The site on this AAA-ATPase from Bongovirus poses a mixed chemical problem. An exposed strand edge offers backbone hydrogen bonds, aliphatic side chains lie beside it, and the neighbouring helices present histidines, acids and arginines. A binder has to cover the greasy surface without leaving polar groups unpaired. All structures and binding changes here came from a computational model assessing predicted interfaces, and none was measured.

Target sequence: MTVTNCVEPESKPRRLTIMGDRMAGKTHHLLDIAVDNAERGKLVLFDCSTVPLMAYTYDRCVREHARFGWPDSRAIKCLDGAREILFESGGKIIFNAGTAYVRRYSGPVDVHLIDDTDVDARADTELVIRSVLR

Starting 76-residue minibinder: QKLSKNPVRYIYRAKSSGKYQLVTAYQEGDEIILEVVPLSEEEVEKVKKSLKEYYGDEDILDFLAKNGIINPELLQ

Predicted complex (target, then binder):
Amino acid sequence: MTVTNCVEPESKPRRLTIMGDRMAGKTHHLLDIAVDNAERGKLVLFDCSTVPLMAYTYDRCVREHARFGWPDSRAIKCLDGAREILFESGGKIIFNAGTAYVRRYSGPVDVHLIDDTDVDARADTELVIRSVLR
Amino acid sequence: QKLSKNPVRYIYRAKSSGKYQLVTAYQEGDEIILEVVPLSEEEVEKVKKSLKEYYGDEDILDFLAKNGIINPELLQ
């Protein structure tokens, strides 16, 4: 039985695909989205294609967000070993290498960002955004 | 129930890099597609002028802003 008469069909995860050529800035766009959602108290899972890219992308997020006023945007702790950033809002960004490691984070996810990799989208999130080379 | 087919076009400036993109956003099936093209600083002013005459689906813009995908301040 499909579920509730009171629930809109769009209550499933909203899906977006960011499409562009190499160097179009897709990863920067995803990072901006990750931070904005985490500042709103959301739990963000950011999937990268490899462990080195995960580490690189985490470092970019930490470094580049401070340049745009990140201390004023309430990030409070970076957990380098886990590649996680905690925000004052209660939100969090978790960086992962999904295809290299089968989903190590099993807790709840509000937003699933998938940067140029084949990781399956989490079904119980509110928002899934995938980047694609084109 | 579905978003309008009329594309939205806007200039997005990435917070992390300060660089600009031209974004074309539209609904395809049950997802939204954002096609992004990088813009040089010289191109931004030309594109801004062409966009003043363009009207896209406000519901797509609202969705993108509410979900932290665009910064409304960068659309002026």
């Amino acid at each position: 039985m499909t579920v509730t008469n009171c629930v809109e069909p769009e209550s499933k995860p909203r899906r977006l695909t960011i499409m562009g050529d190499r160097m179009a800035g897709k990863t920067h766009h995803l990072l901006d989205i990750a931070v904005d959602n985490a500042e709103r108290g959301k739990l963000v899972l950011f999937d990268c294609s490899t462990v080195p890219l995960m580490a690189y992308t985490y470092d970019r997020c930490v470094r580049e967000h401070a340049r745009f006023g990140w201390p004023d945007s309430r990030a409070i702790k970076c957990l380098d070993g886990a590649r996680e950033i905690l925000f004052e809002s209660g939100g969090k960004i978790i960086f992962n290498a999904g295809t290299a490691y089968v989903r190590r984070y099993s807790g709840p996810v509000d937003v699933h960002l998938i940067d140029d990799t084949d990781v399956d989208a989490r079904a119980d999130t509110e928002l899934v955004i995938r980047s694609v080379l084109r | 129930q579905k978003l309008s087919k009329n594309p939205v076009r806007y200039i997005y400036r990435a917070k992390s890099s300060g660089k600009y993109q031209l974004v074309t956003a539209y609904q395809e099936g049950d997802e939204i597609i954002l096609e992004v093209v990088p813009l040089s600083e010289e191109e931004v002013e030309k594109v801004k002028k062409s966009l003043k005459e363009y009207y896209g689906d406000e519901d797509i813009l609202d969705f993108l802003a509410k979900n932290g995908i665009i910064n409304p301040e960068l659309l002026q």

In the starting model, Ile32, Leu34 and Val36 of the binder's third strand paired with the target's backbone at Arg15, Thr17 and Met19. The binder's first strand and following loop faced the target helix bearing His28, His29 and Asp32, while its second helix reached the target's Asn37 and Arg40. Every edit was to the binder, and each mutant was compared with the parent, the best design up to then.

The first mutant, Ala14Glu with Lys15Phe and Phe63His, was classed as affinity-neutral in the prediction. Glu14 rested against the target's His28, which alanine had only grazed. Phe15 gave up a salt bridge to the target's Asp36, His63 left the target's Arg14, and backbone hydrogen bonds to the target's Arg40 disappeared. These contacts were apparently dispensable or offset, and the parent was kept.

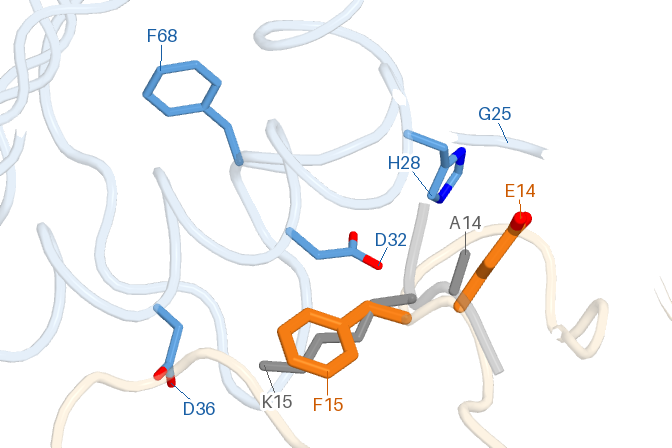
Lys15Phe and Ala14Glu near the target's His28, Asp32 and Asp36, with old side chains gray, new ones orange and target residues blue. In every panel, a dashed line is a polar contact in that particular model; the text goes by what most predictions agree on, which may be fewer bonds.

Carrying Leu34Val and Phe63Ala, the binder was predicted to interact far more weakly than the parent. The model could not place it reliably, and both edits were dropped. In the parent, Leu34 lay in the paired strand against the target's Leu16 and Ile18. Since histidine had been tolerated at position 63, the shorter, β-branched valine was the likelier cause, although neither edit was isolated.

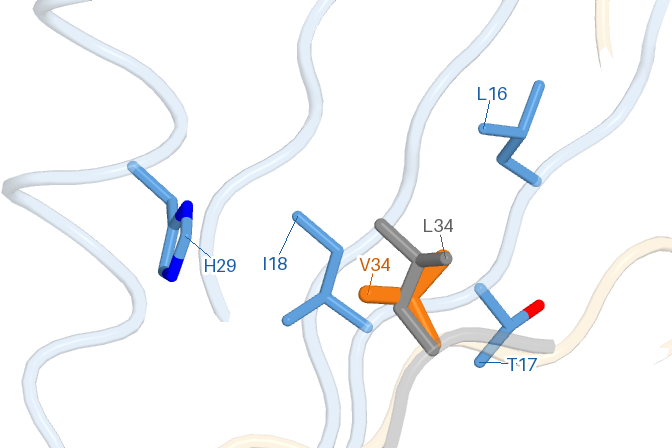
Leu34Val with the target's Leu16, Thr17, Ile18 and His29.

Once Ser17Met, Glu35Ala and Ile69Gln were introduced, the modelled interaction weakened. Loop residue Ile69 had nestled among the target's Leu16, Ile33 and Ile129, with a backbone hydrogen bond to its His29. Gln69 held none of these contacts and the binder shifted, suggesting that a polar amide suited this greasy patch poorly. Contacts at the other edited positions changed little. The parent stayed.

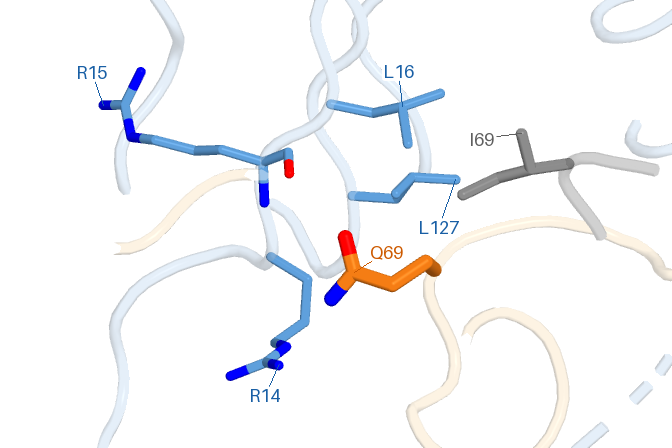
Ile69Gln, with the old binder laid onto the new pose, near the target's Arg14, Leu16 and Leu127.

Ala14Phe and Asp57Asn, the model suggested, may have made the binder more potent than the parent. Where alanine on the first strand had hardly reached the target, Phe14 spread across its Gly25, His28 and His29. A broad ring can cover histidine faces, which plausibly explained the gain, since position 57 made no lasting contact in either form. Both edits were carried forward.

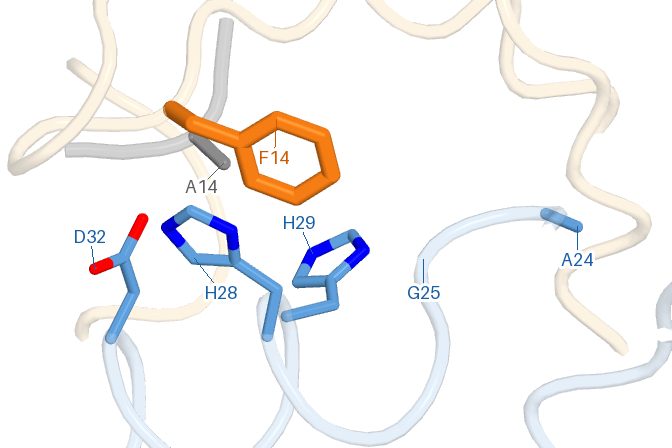
Ala14Phe with the target's Gly25, His28, His29 and Asp32.

The pairing of Glu31Leu and Glu35Arg tended to worsen predicted binding. On the binder's third strand, Glu31 had hydrogen-bonded to the target's Thr17, and Glu35 had formed a salt bridge with the target's Arg134. Leucine and arginine still touched the target's strand but supplied neither interaction. Either loss could have mattered, and both acids were retained.

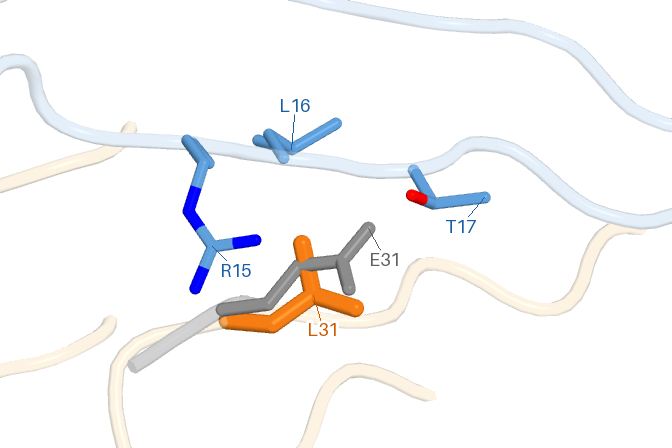
Glu31Leu with the target's Arg15, Leu16 and Thr17.

The mutant bearing Phe14Gln and Asp30Asn was computed to be affinity-reducing. Gln14 hydrogen-bonded to the backbone of the target's Gly25 and still met His28, but no longer covered His29. In a binder loop, Asn30 lost a salt bridge to the target's Lys12. The new hydrogen bond seemingly could not repay these losses, and the parent stood.

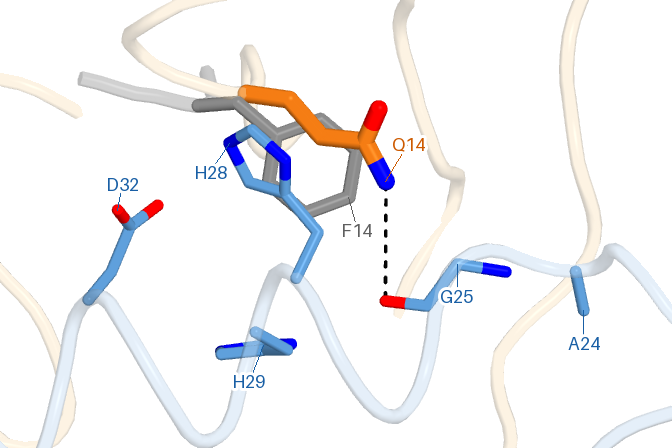
Phe14Gln with the target's Gly25, His28 and His29.

With Gln21Ile, Ala65Leu and Leu74Asn, the binder formed a stronger predicted interaction than the parent, and all three were adopted. The contacts did not explain this. Ile21, on the second strand, gave up hydrogen bonds to the target's Ala24, Gly25 and His29. Leu65 lost a backbone bond to the target's Arg40, and Asn74 stayed clear of the interface. The binder's Lys15 also left the target's Asp32 and Asp36, while its Ser16 regained contact with the target's Glu64.

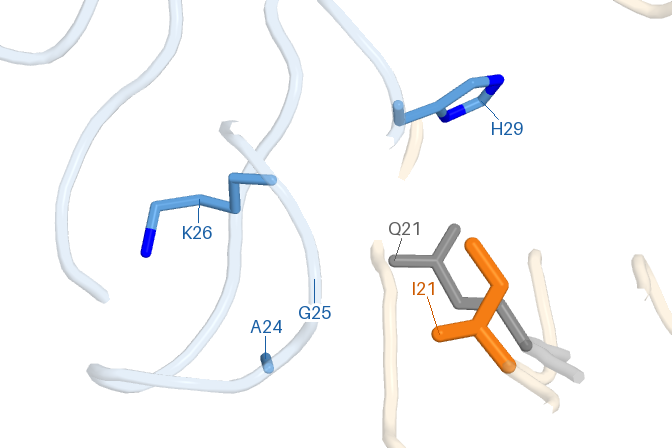
Gln21Ile with the target's Ala24, Gly25 and His29.

After Tyr12Leu, Ile33Met and Leu34Met, the modelled interaction persisted essentially unaltered. Met34 preserved both the strand pairing and the contacts with the target's Leu16 and Ile18, as a long, flexible hydrocarbon-like chain might. Met33 added contact with the target's Thr17, while Leu12 stayed against the target's His29 but lost tyrosine's hydrogen bond to Asp32. None was carried forward.

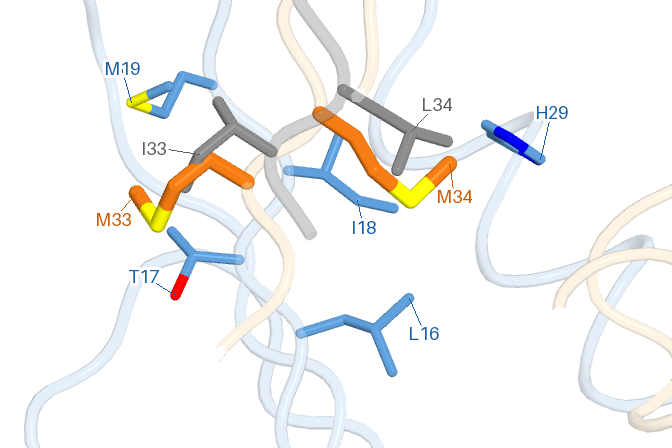
Leu34Met and Ile33Met with the target's Leu16, Thr17, Ile18 and Met19.

Tyr12Lys, Val36Gly and Asn71Lys may have left the binder far less potent, according to the prediction. Gly36 kept its backbone pairing with the target's Met19 but had no side chain to cover Ile18, and glycine tends to loosen a strand. That was a plausible cause, though Lys12 and Lys71 also added positive charge. Even a salt bridge from Lys12 to the target's Asp32 did not rescue the mutant, which was discarded.

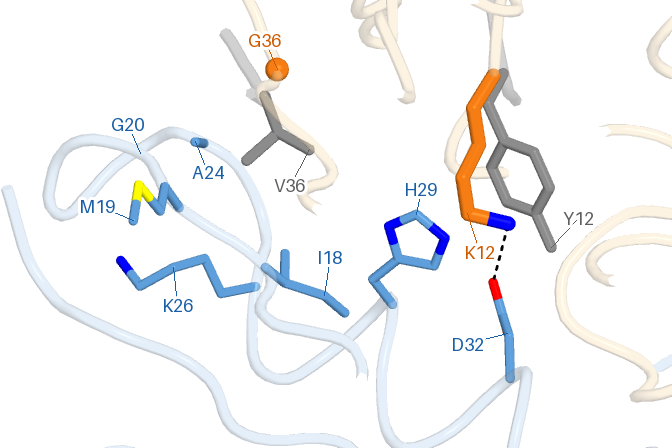
Val36Gly and Tyr12Lys with the target's Ile18, Met19, His29 and Asp32.

Lys15Arg with Asp59Glu tended to leave predicted binding alone. The binder's Lys15 had sat near the like-charged Arg67 of the target, whereas Arg15 hydrogen-bonded to the backbone of the target's His65. Position 59, in the second helix, remained out of contact. Both edits conserved charge, and neither was kept.

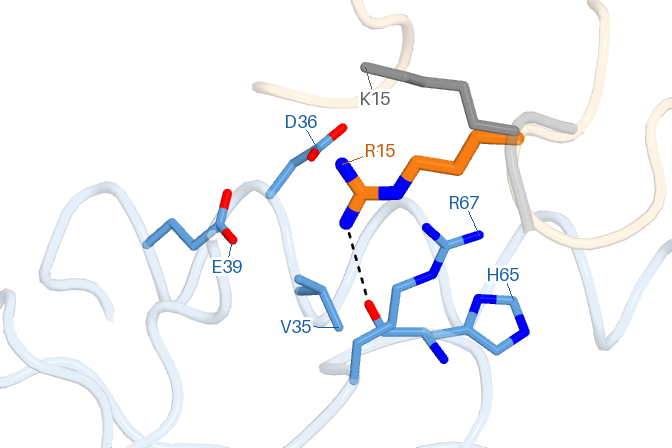
Lys15Arg with the target's Glu39, His65 and Arg67.

The mutant combining Ile33Ala, Pro38Glu and Ile69Phe was classed as strongly affinity-reducing by the model. Phe69 touched the target's Leu127 and Ile129 but lost Leu16, Ile33 and His29, and the binder shifted. On the third strand, Ala33 and Glu38 largely relinquished the target's Met19 and Ala24, respectively. Hydrophobicity alone seemed insufficient at position 69, although the three edits could not be separated. The parent remained.

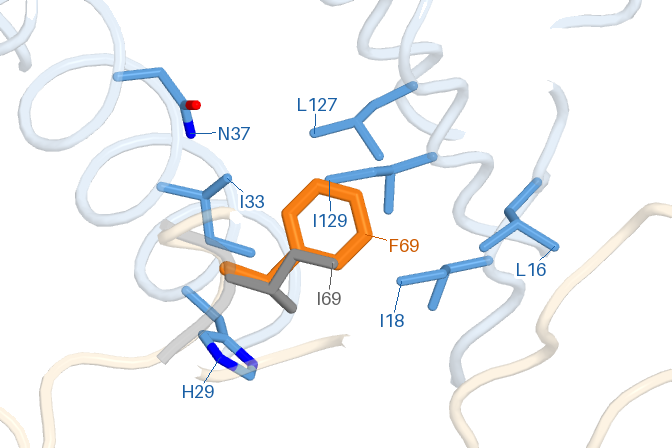
Ile69Phe with the target's Leu16, Ile33, Leu127 and Ile129.

Carrying Lys15Arg and Lys49Glu, the binder roughly matched the parent in predicted strength. This time the arginine stayed near the target's Arg67, preserving the like-charge approach. The charge reversal at position 49 lay in the first helix, out of contact with the target. The parent was retained.

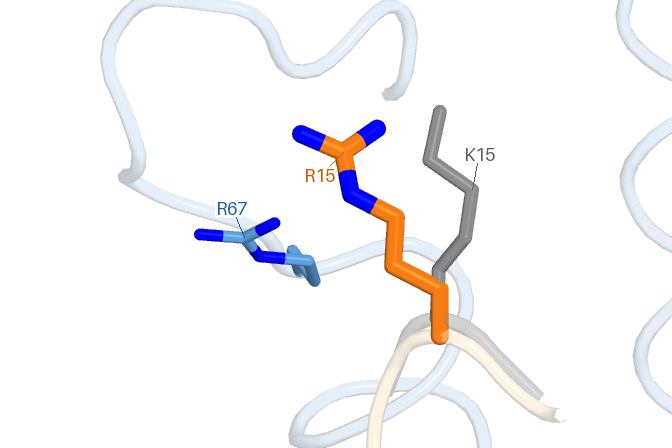
Lys15Arg with the target's Arg67.

When Tyr10Trp and Asn71Gln were introduced, the computed interaction weakened. Trp10, on the first strand, lost tyrosine's faint contact with the target's His29, while the longer loop residue Gln71 gained a hydrogen bond to the target's Asp36. These contacts offered no clear reason for the decline, and the edits were dropped.

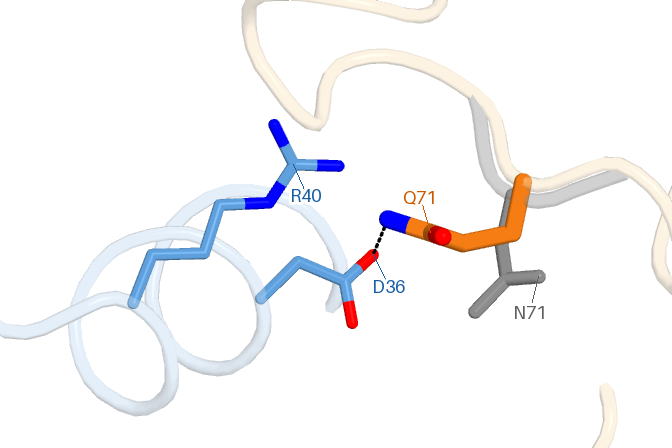
Asn71Gln with the target's Asp36 and Arg40.

Leu64Ala, Lys66Glu and Asn67Leu may have rendered the binder much less potent, the model indicated. All lay in the second helix. Ala64 lost a light contact with the target's Leu16, and positions 66 and 67 lost backbone hydrogen bonds to the target's Arg40 and Asn37. Leu67 instead met the target's Arg14 and Leu127. Side-chain edits that break backbone bonds suggest a reseated helix end. None was kept.

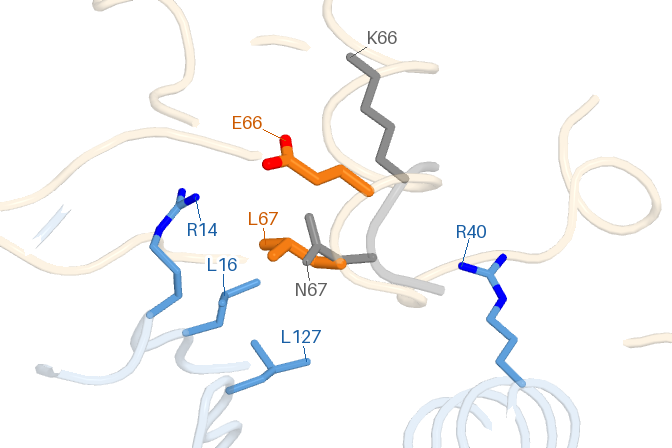
Asn67Leu and Lys66Glu with the target's Arg14, Arg40 and Leu127.

Lys15Arg together with Val36Ile tended to leave modelled binding where it was. Ile36 kept the strand pairing and the contact with the target's Ile18, and extended to Ala24, Gly25 and Lys26. The new arginine formed a salt bridge with the target's Glu39. The added contacts brought no clear benefit, suggesting that valine already sufficed, and the parent stayed.

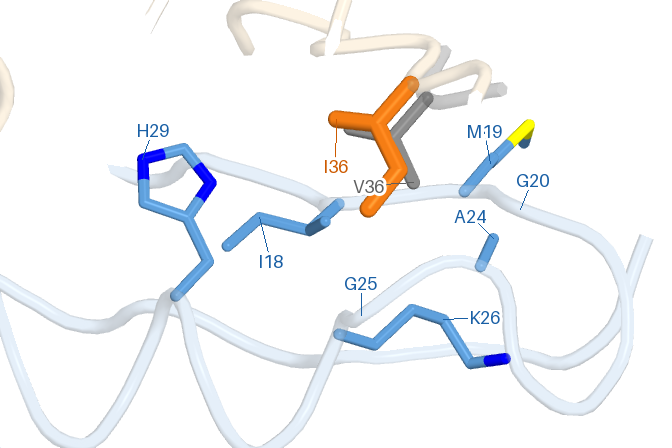
Val36Ile with the target's Ile18, Ala24, Gly25 and Lys26.

The mutant with Asp30Gln, Glu31Arg and Val37Leu was predicted to be affinity-reducing and was set aside. Like the earlier leucine, Arg31 lost the hydrogen bond to the target's Thr17, and it also put positive charge beside the target's Arg15. Gln30 removed another acid, and Leu37 lost a marginal contact with the target's Ala24. The result fitted a preference for acidity beside this basic stretch.

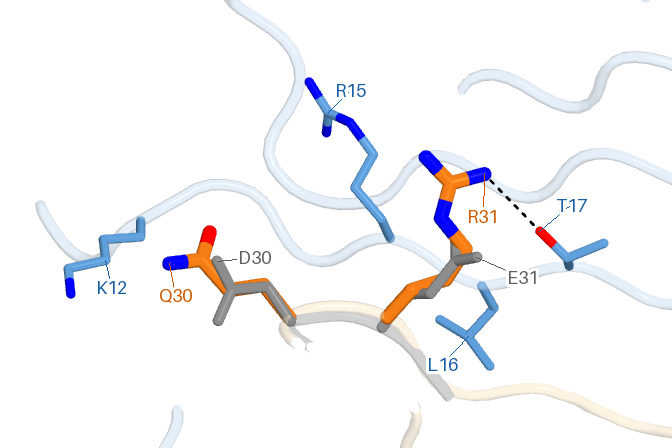
Glu31Arg and Asp30Gln with the target's Lys12, Arg15 and Thr17.

With Ile32Glu and Val36Asn, the binder's predicted interaction was weaker than the parent's. Strand pairing survived, Glu32 gained a salt bridge to the target's Arg14, and Asn36 hydrogen-bonded to the target's His29. However, Asn36 left the target's Ile18, as glycine had, and Glu32 placed a charge against the target's Leu16. The new polar bonds probably did not cover these costs, and the parent was kept.

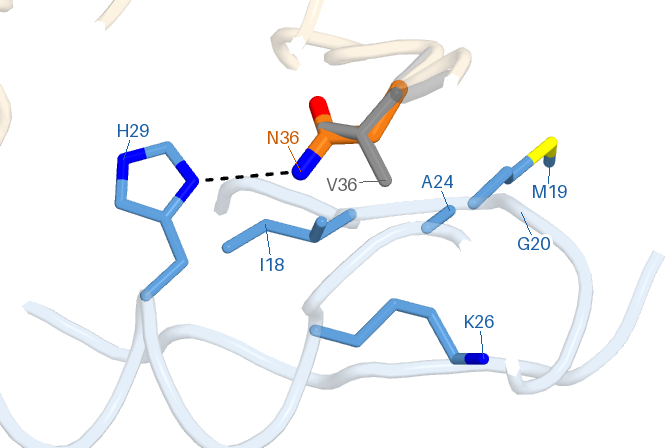
Val36Asn with the target's Ile18, Met19, Ala24 and His29.

Phe14Leu, Ile32Thr and Leu34Met may have left the binder about equally potent, by the model's estimate. Leu14 still covered the target's His29, exchanging His28 for Asp32. Thr32, β-branched like isoleucine, kept the pairing and the contact with the target's Leu16, and Met34 again met the target's Leu16 and Ile18. The binder's Tyr12 lost its contacts without an evident net penalty. These edits were not adopted.

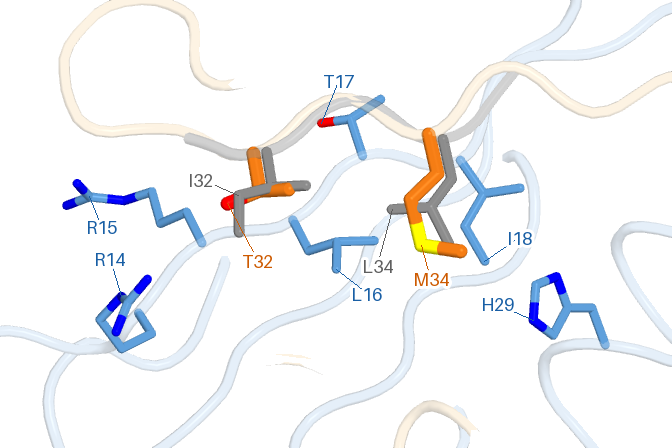
Leu34Met and Ile32Thr with the target's Leu16, Thr17, Ile18 and His29.

The best design overall carried Ala14Phe, Gln21Ile, Asp57Asn, Ala65Leu and Leu74Asn. It had a confidently modelled interface and was predicted to bind far better than the start.

Final sequence: QKLSKNPVRYIYRFKSSGKYILVTAYQEGDEIILEVVPLSEEEVEKVKKSLKEYYGNEDILDFLLKNGIINPENLQ

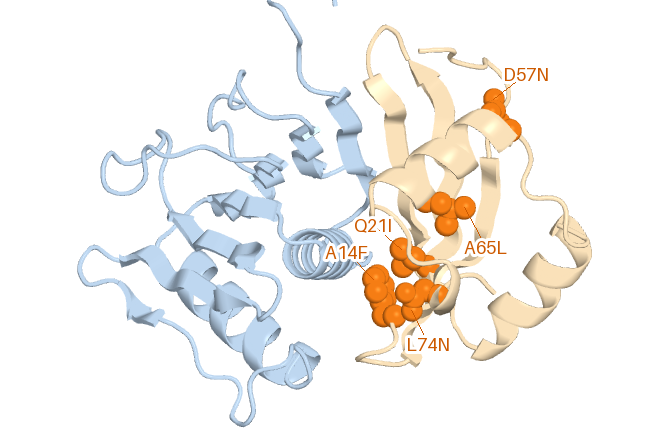
The whole final complex, with the target pale blue, the binder pale orange and side chains that differ from the start shown as orange spheres.

The predictions favored a binder strand paired with the target's Arg15, Thr17 and Met19, with uncharged side chains over its Leu16 and Ile18. That meant isoleucine or threonine at binder position 32, leucine or methionine at 34, and valine or isoleucine at 36. They also favored Ile69 among the target's Leu16, Ile33 and Ile129, and phenylalanine or leucine at position 14 over the target's His29. Around this core, they favored binder Glu31 beside the target's Thr17, perhaps Glu35 facing its Arg134, and an undisturbed end to the second helix near its Asn37. Binder position 15 was permissive.

Because edits always came in groups, each preference remained an inference. The predictions argued against shortening binder residue 34, placing glycine or asparagine at 36, charging 32, removing the acid at 31, or putting glutamine or phenylalanine at 69. New hydrogen bonds and salt bridges did not make up for lost hydrophobic cover.